A lysine on one helix of the target sits amid the binding site, where it meets both aromatic and acidic side chains of a 73-residue minibinder. The target is a DUF302 domain-containing protein from Ferroplasmaceae.

Target sequence: MFLKYKSVHTFEETVKLATDFIKSKGITVFSIIDHRKNADNAGLEMQNETLILFGSPVVGTLLMKENPEIGIELPSKLLIYSTNSDVYILYKDPEEFLKVYAIRESTDAIEKLKMLYKQIVEQVI

Starting binder sequence: GVEAFLRELERLTRRFDREADRGNVRAMDDVMFAIFNLQERFAQENPEQLELYERLVEEAIARQKEADRRLGR

Predicted starting complex, target first:
Amino acid sequence: MFLKYKSVHTFEETVKLATDFIKSKGITVFSIIDHRKNADNAGLEMQNETLILFGSPVVGTLLMKENPEIGIELPSKLLIYSTNSDVYILYKDPEEFLKVYAIRESTDAIEKLKMLYKQIVEQVI
Amino acid sequence: GVEAFLRELERLTRRFDREADRGNVRAMDDVMFAIFNLQERFAQENPEQLELYERLVEEAIARQKEADRRLGR
């Protein structure tokens, strides 16, 4: 299940605010995937949509040591897209990982992710 | 070392409490992530101290949750 919020900013401003905020917390942004640019390179049209991949080695390692399968969800992801002139920010709720991957020891890592997502969303709503 | 880490953690924790008392939510959140980053660096540099790291992270998260409750977040 994922959480979705409407941004009060333009698409480009939302991407910049989220990216800058993540970096300002000392968190690595591993990649920014510009889906529309990829579509343009293939000669196809689509809406603005950007995926931001981020995380920290300690948090990710603790989770994956407890259950290697959670690695399919990592690094953490944030999706920003526009449709009908609205801009949205969307992510999977890290709370669901507790049940799906039976995380019982590294619950603080999940709490840190939840806190980070909440604060990112606060930058744009 | 462990002692230097604990001194810096104490300084940041006091700053967190001051910003929470002032209702300065943005500064409070900034300090908590500084605490998390310090703790993560400590864990990387001192892998034999994982249990200490885990206890201190638990305490930091509890502190944030209590501050959030008091501030109506």

That lysine is K112, and the binder approaches it and its neighbours with helices 2 and 3. All structures and binding effects described here are computed, and none has been measured. Each variant is compared with the parent, meaning the best design at that point, and a substitution is carried forward only where stated.

E54L, in binder helix 3, leaves predicted affinity about the same. Glutamate and leucine both only graze target L62 and D108, and the loss of packing between binder L50 and target L62 has no evident cost.

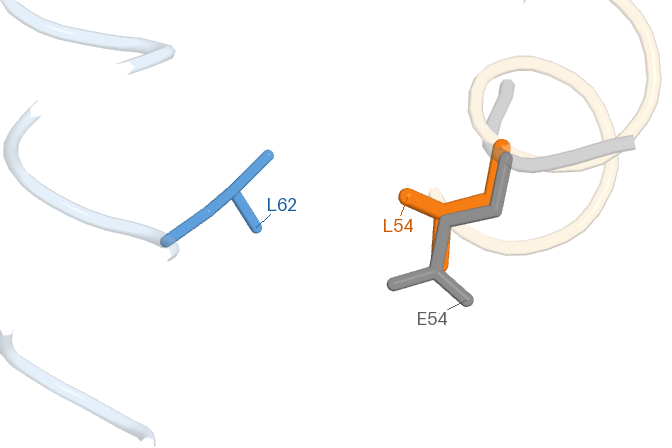
E54L beside target L62, with the old side chain in gray, the new one in orange and the target residue in blue. In every panel, a dashed line is a polar contact in that particular model; some don't hold up in repeat predictions, and the text doesn't count them.

R73A, at the binder's C-terminus, is a large predicted loss. The arginine forms a salt bridge with target E122, although it also lies near the positive K118. The alanine variant cannot be placed reliably on the target, so the missing salt bridge is only a plausible cause.

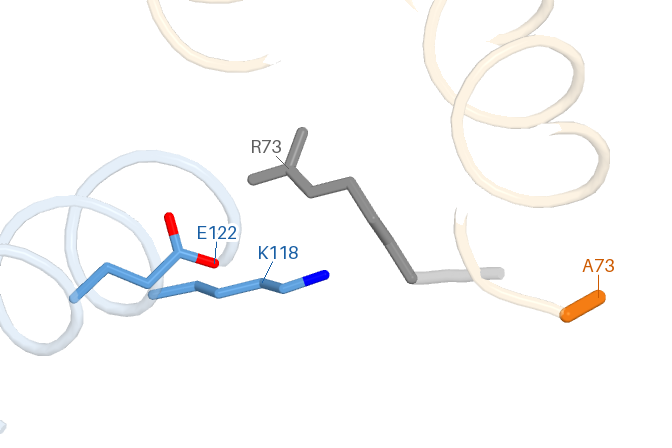
R73A overlaid on the parent's pose, with target K118 and E122.

F33W, in helix 2, gives a far better predicted binder. Phenylalanine rests against target K25, I27, L116 and Q119; tryptophan keeps the packing with K25, I27 and L116 and hydrogen bonds to Q119. Its broader ring and NH group probably suit this nonpolar patch with a polar rim. Elsewhere, binder I61 gains contact with target K112 and M115, while binder Y53 loses its hydrogen bond to K112. This variant becomes the parent.

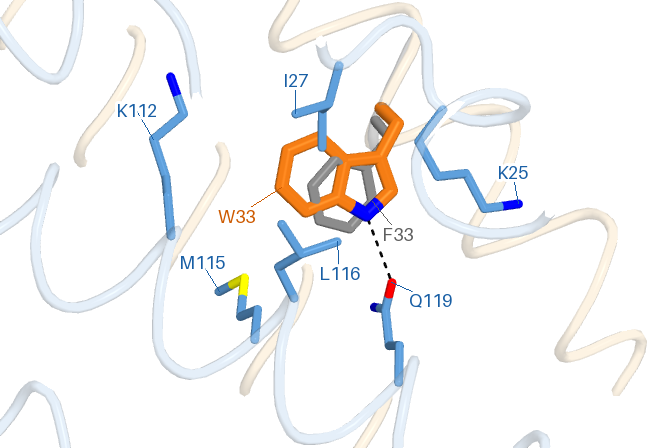
F33W among target K25, I27, L116 and Q119.

F36R, one turn along helix 2, is predicted to be very harmful. The parent's phenylalanine lies against target K112 and M115, whereas the variant has no dependable modelled arrangement. A likely reason is that arginine removes a nonpolar ring and brings positive charge next to the lysine.

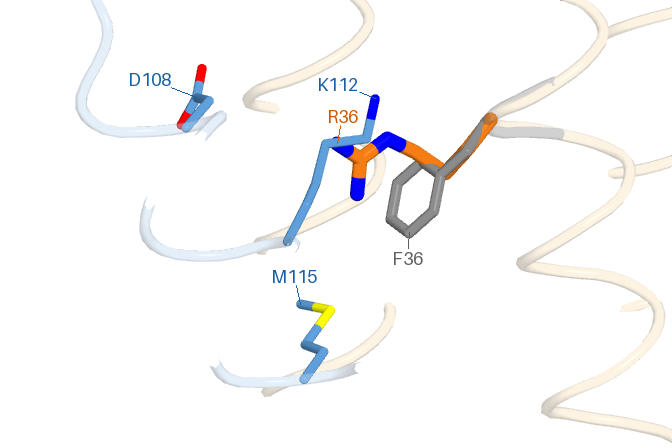
F36R overlaid on the parent's pose, with target D108, K112 and M115.

With V57Y, in helix 3, predicted affinity is much lower. Valine touches only target D108, while tyrosine also reaches A109 and K112. Binder E58 gains contact with D108, and binder Y53 parts from target L62. The contacts do not explain the loss, though the hydroxyl may be costly to bury.

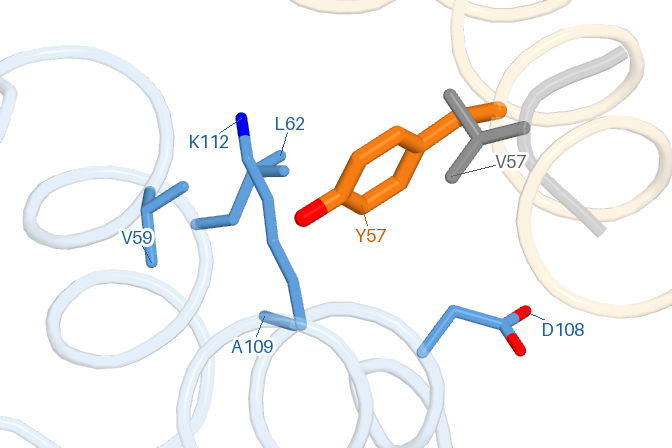
V57Y with target L62, D108, A109 and K112.

I61Y, a turn further along helix 3, makes a far poorer predicted binder. Isoleucine nestles among target D108, E111, K112 and M115. The variant's binding geometry is uncertain, but a rigid tyrosine ring may be too bulky for that space.

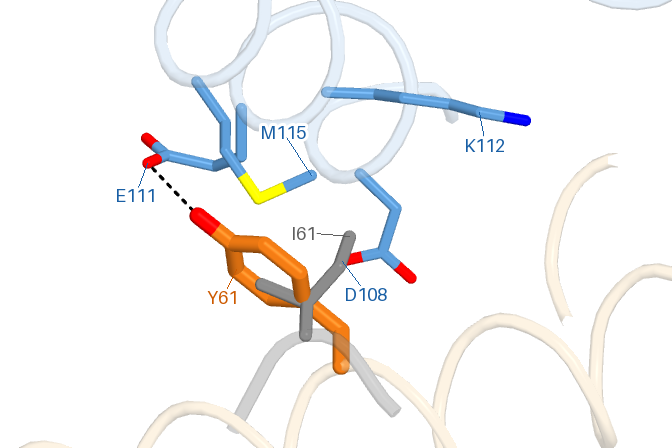
I61Y with target D108, E111, K112 and M115.

I61Q is also a large predicted loss. Glutamine touches target D108 and hydrogen bonds to its backbone, but gives up isoleucine's packing with E111, K112 and M115. The salt bridge from binder K65 to target E111 disappears too, as does the contact of binder D29 with target Q119. The hydrogen bond apparently cannot replace a close nonpolar fit.

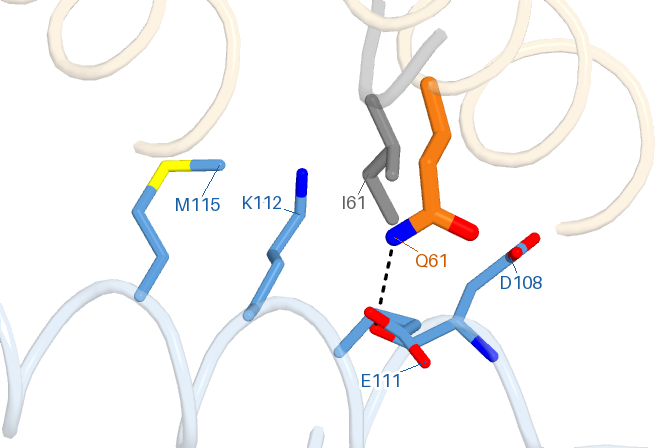
I61Q beside target D108, E111, K112 and M115.

V57F is a predicted gain. Phenylalanine extends beyond valine's contact with target D108 to L62, A109 and K112, and binder E58 and Y53 change their contacts as they do in V57Y. Since the two aromatic side chains differ only by a hydroxyl, the site seems to welcome the ring but not a polar tip. The new parent carries W33 and F57.

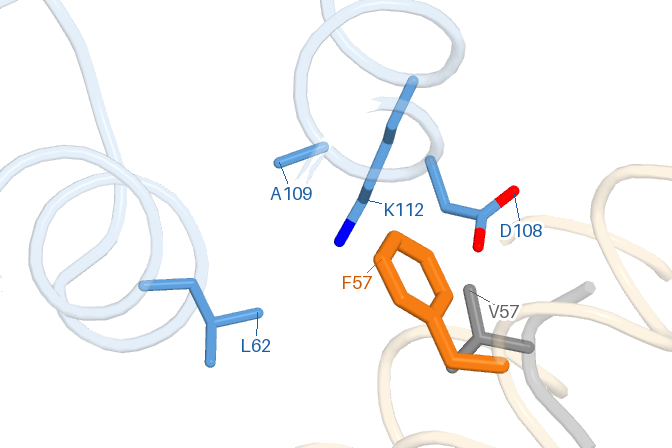
V57F among target L62, D108, A109 and K112.

F57R sharply lowers predicted affinity. Arginine forms a salt bridge with target D108 but abandons the ring's contacts with L62, A109 and K112. Nonpolar coverage appears to be worth more here than charge pairing.

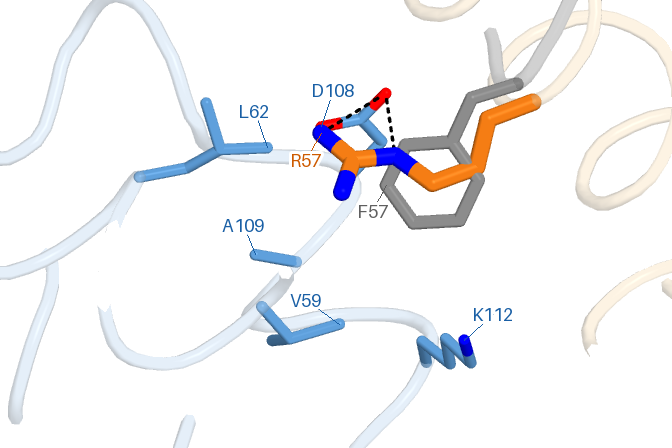
F57R with target L62, D108, A109 and K112.

E58N, next door in helix 3, is predicted to be harmless. Asparagine stays against target D108 and removes the negative charge that glutamate holds near it. The lack of benefit suggests that this repulsion is weak, perhaps because water screens it.

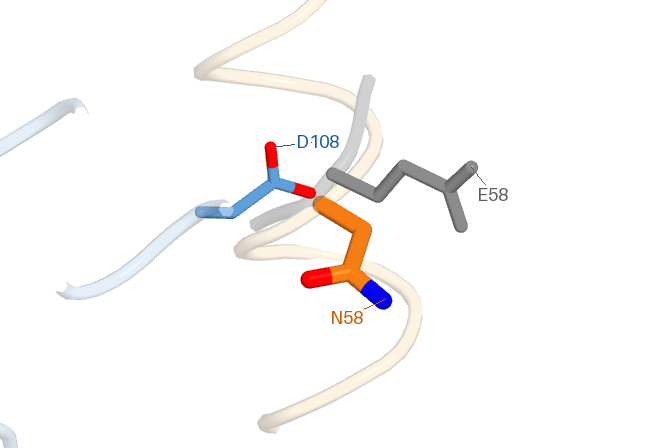
E58N beside target D108.

N37R, in helix 2, is predicted to be neutral. Asparagine's hydrogen bond to the backbone of target K25 gives way to arginine packing against the same residue. Either the two interactions are of similar value or neither contributes much.

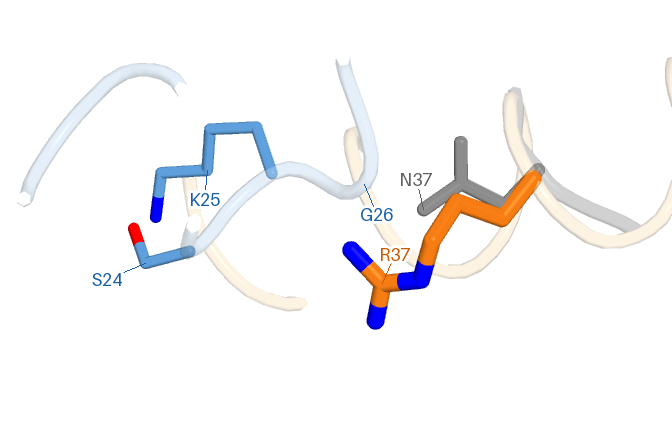
N37R with target S24, K25 and G26.

L50Q, early in helix 3, brings no appreciable predicted change. Leucine in this parent only brushes target K65, and glutamine makes similarly faint contact with L62, so there is little packing to lose.

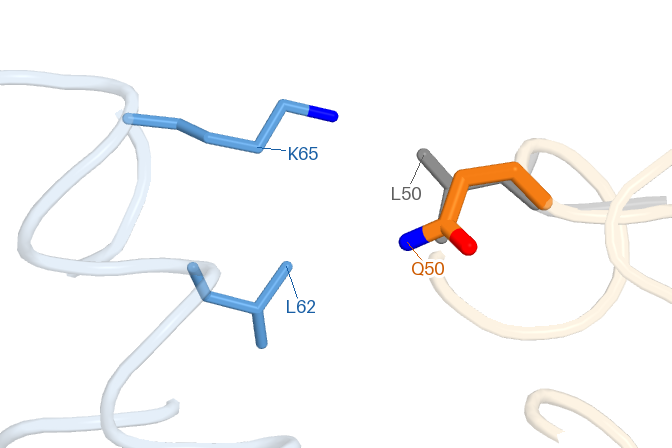
L50Q near target L62 and K65.

L50D is likewise predicted to be harmless. Aspartate gives up the marginal contact with target K65 and finds no lasting partner. Tolerance of nonpolar, polar and charged side chains fits a position at the edge of the interface.

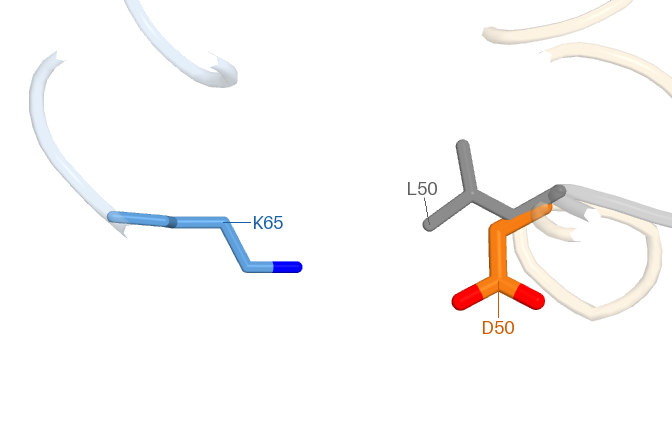
L50D near target K65.

The W33Y variant is a poorer predicted binder. Tyrosine still lies against target K25, I27 and L116 and hydrogen bonds to Q119, but it misses K112, which tryptophan reaches in this parent. Binder D29 switches from packing to hydrogen bonding with Q119, and binder Y53 regains target L62. A bond to Q119 thus seems insufficient without tryptophan's size and shape.

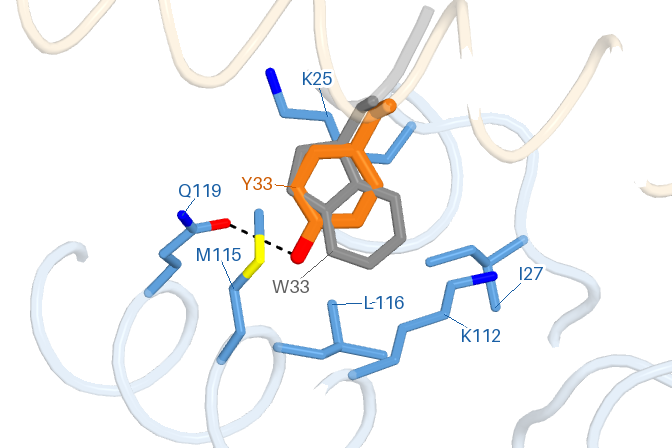
W33Y among target K25, I27, K112, L116 and Q119.

W33D is predicted to be strongly harmful. Aspartate forms a salt bridge with target K25 but loses I27, K112, L116 and Q119. Binder D30 meanwhile loses its own salt bridge to K25, and binder D29 leaves Q119. The variant seems merely to trade one ion pair for another while uncovering the nonpolar patch.

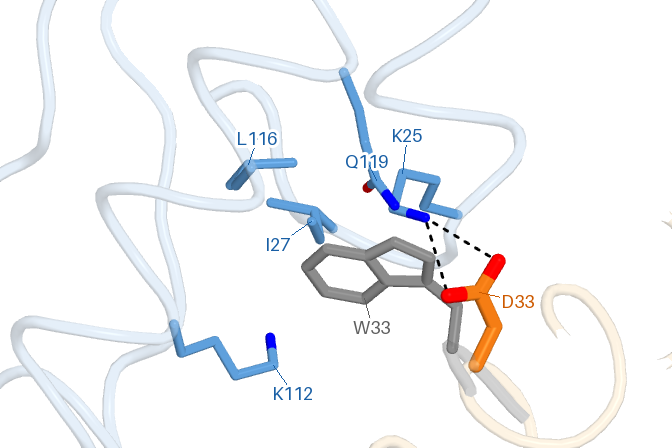
W33D with target K25, I27, K112, L116 and Q119.

A43V, near the end of helix 2, is predicted to be helpful. Alanine makes no consistent contact with the target, whereas valine reaches target V58, already flanked by binder E40, Q44 and Y53. The added methyl groups probably fill a small gap there. V43 joins W33 and F57 in the parent.

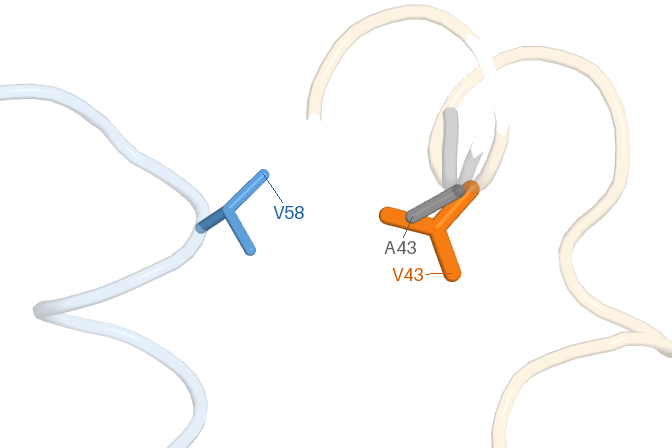
A43V beside target V58.

With F57L, predicted affinity is lower. In this parent the ring covers target D108, A109 and K112, while leucine retains only D108. Nonpolar character alone appears not to be enough without phenylalanine's reach.

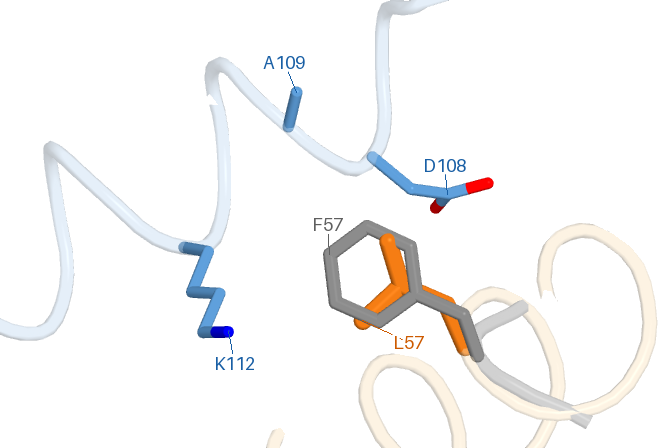
F57L with target D108, A109 and K112.

E54I yields a predicted binder on a par with the parent. Both side chains merely skim target L62, so, as with E54L, a nonpolar residue here finds little to pack against.

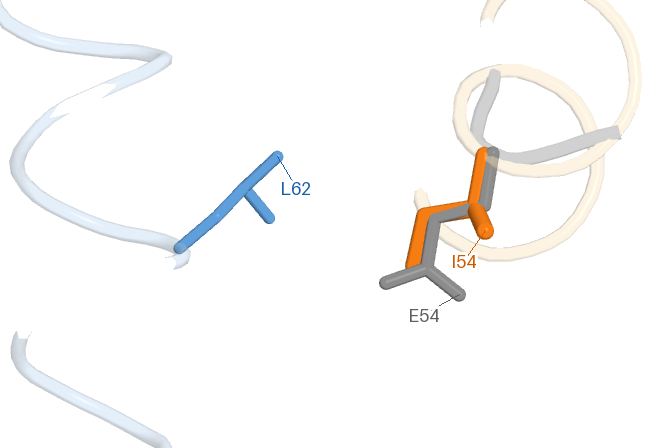
E54I near target L62.

W33F, which restores the starting residue, is a predicted loss. Phenylalanine preserves the contacts with target K25, I27, K112 and L116 but cannot hydrogen bond to Q119. Taken with W33Y, this suggests that tryptophan's advantage lies in combining a broad ring with a hydrogen bond donor.

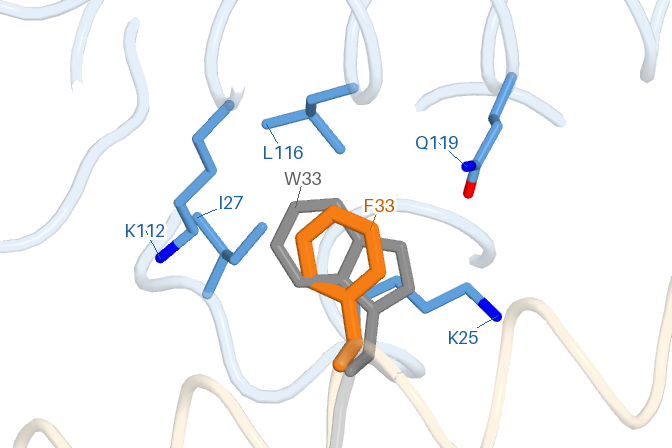
W33F among target K25, I27, K112, L116 and Q119.

The best design of the series carries F33W, A43V and V57F. It is a far better predicted binder than the starting design, and its interface is modelled with confidence.

Final binder sequence: GVEAFLRELERLTRRFDREADRGNVRAMDDVMWAIFNLQERFVQENPEQLELYERLFEEAIARQKEADRRLGR

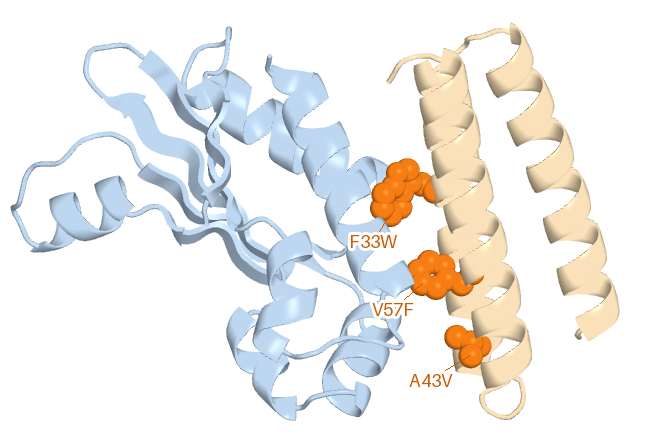
The whole final complex, with the target in pale blue, the binder in pale orange and the side chains that differ from the start as orange spheres.

The predictions favor a binder that covers the target's nonpolar surface, including the hydrocarbon stems of its lysines, with closely fitting side chains. They prefer tryptophan at binder position 33, lying over target K25, I27, K112 and L116 and hydrogen bonding to Q119. Around target K112 they favor phenylalanine at position 57 and retention of binder F36 and I61, while valine at position 43 improves the fit against target V58. Binder R73, paired with target E122, also appears worth keeping, although it and F36 are each compared with only one alternative. The salt bridges from binder D30 to target K25 and from binder E40 to target K112 are present in the final model, but their value is untested.

The predictions disfavor charged side chains at binder positions 33, 36 and 57, even where a new salt bridge forms. They also disfavor smaller rings at 33, tyrosine or leucine in place of F57, and tyrosine or glutamine at 61. Positions 37, 50, 54 and 58 accept the substitutions tried, with no predicted gain.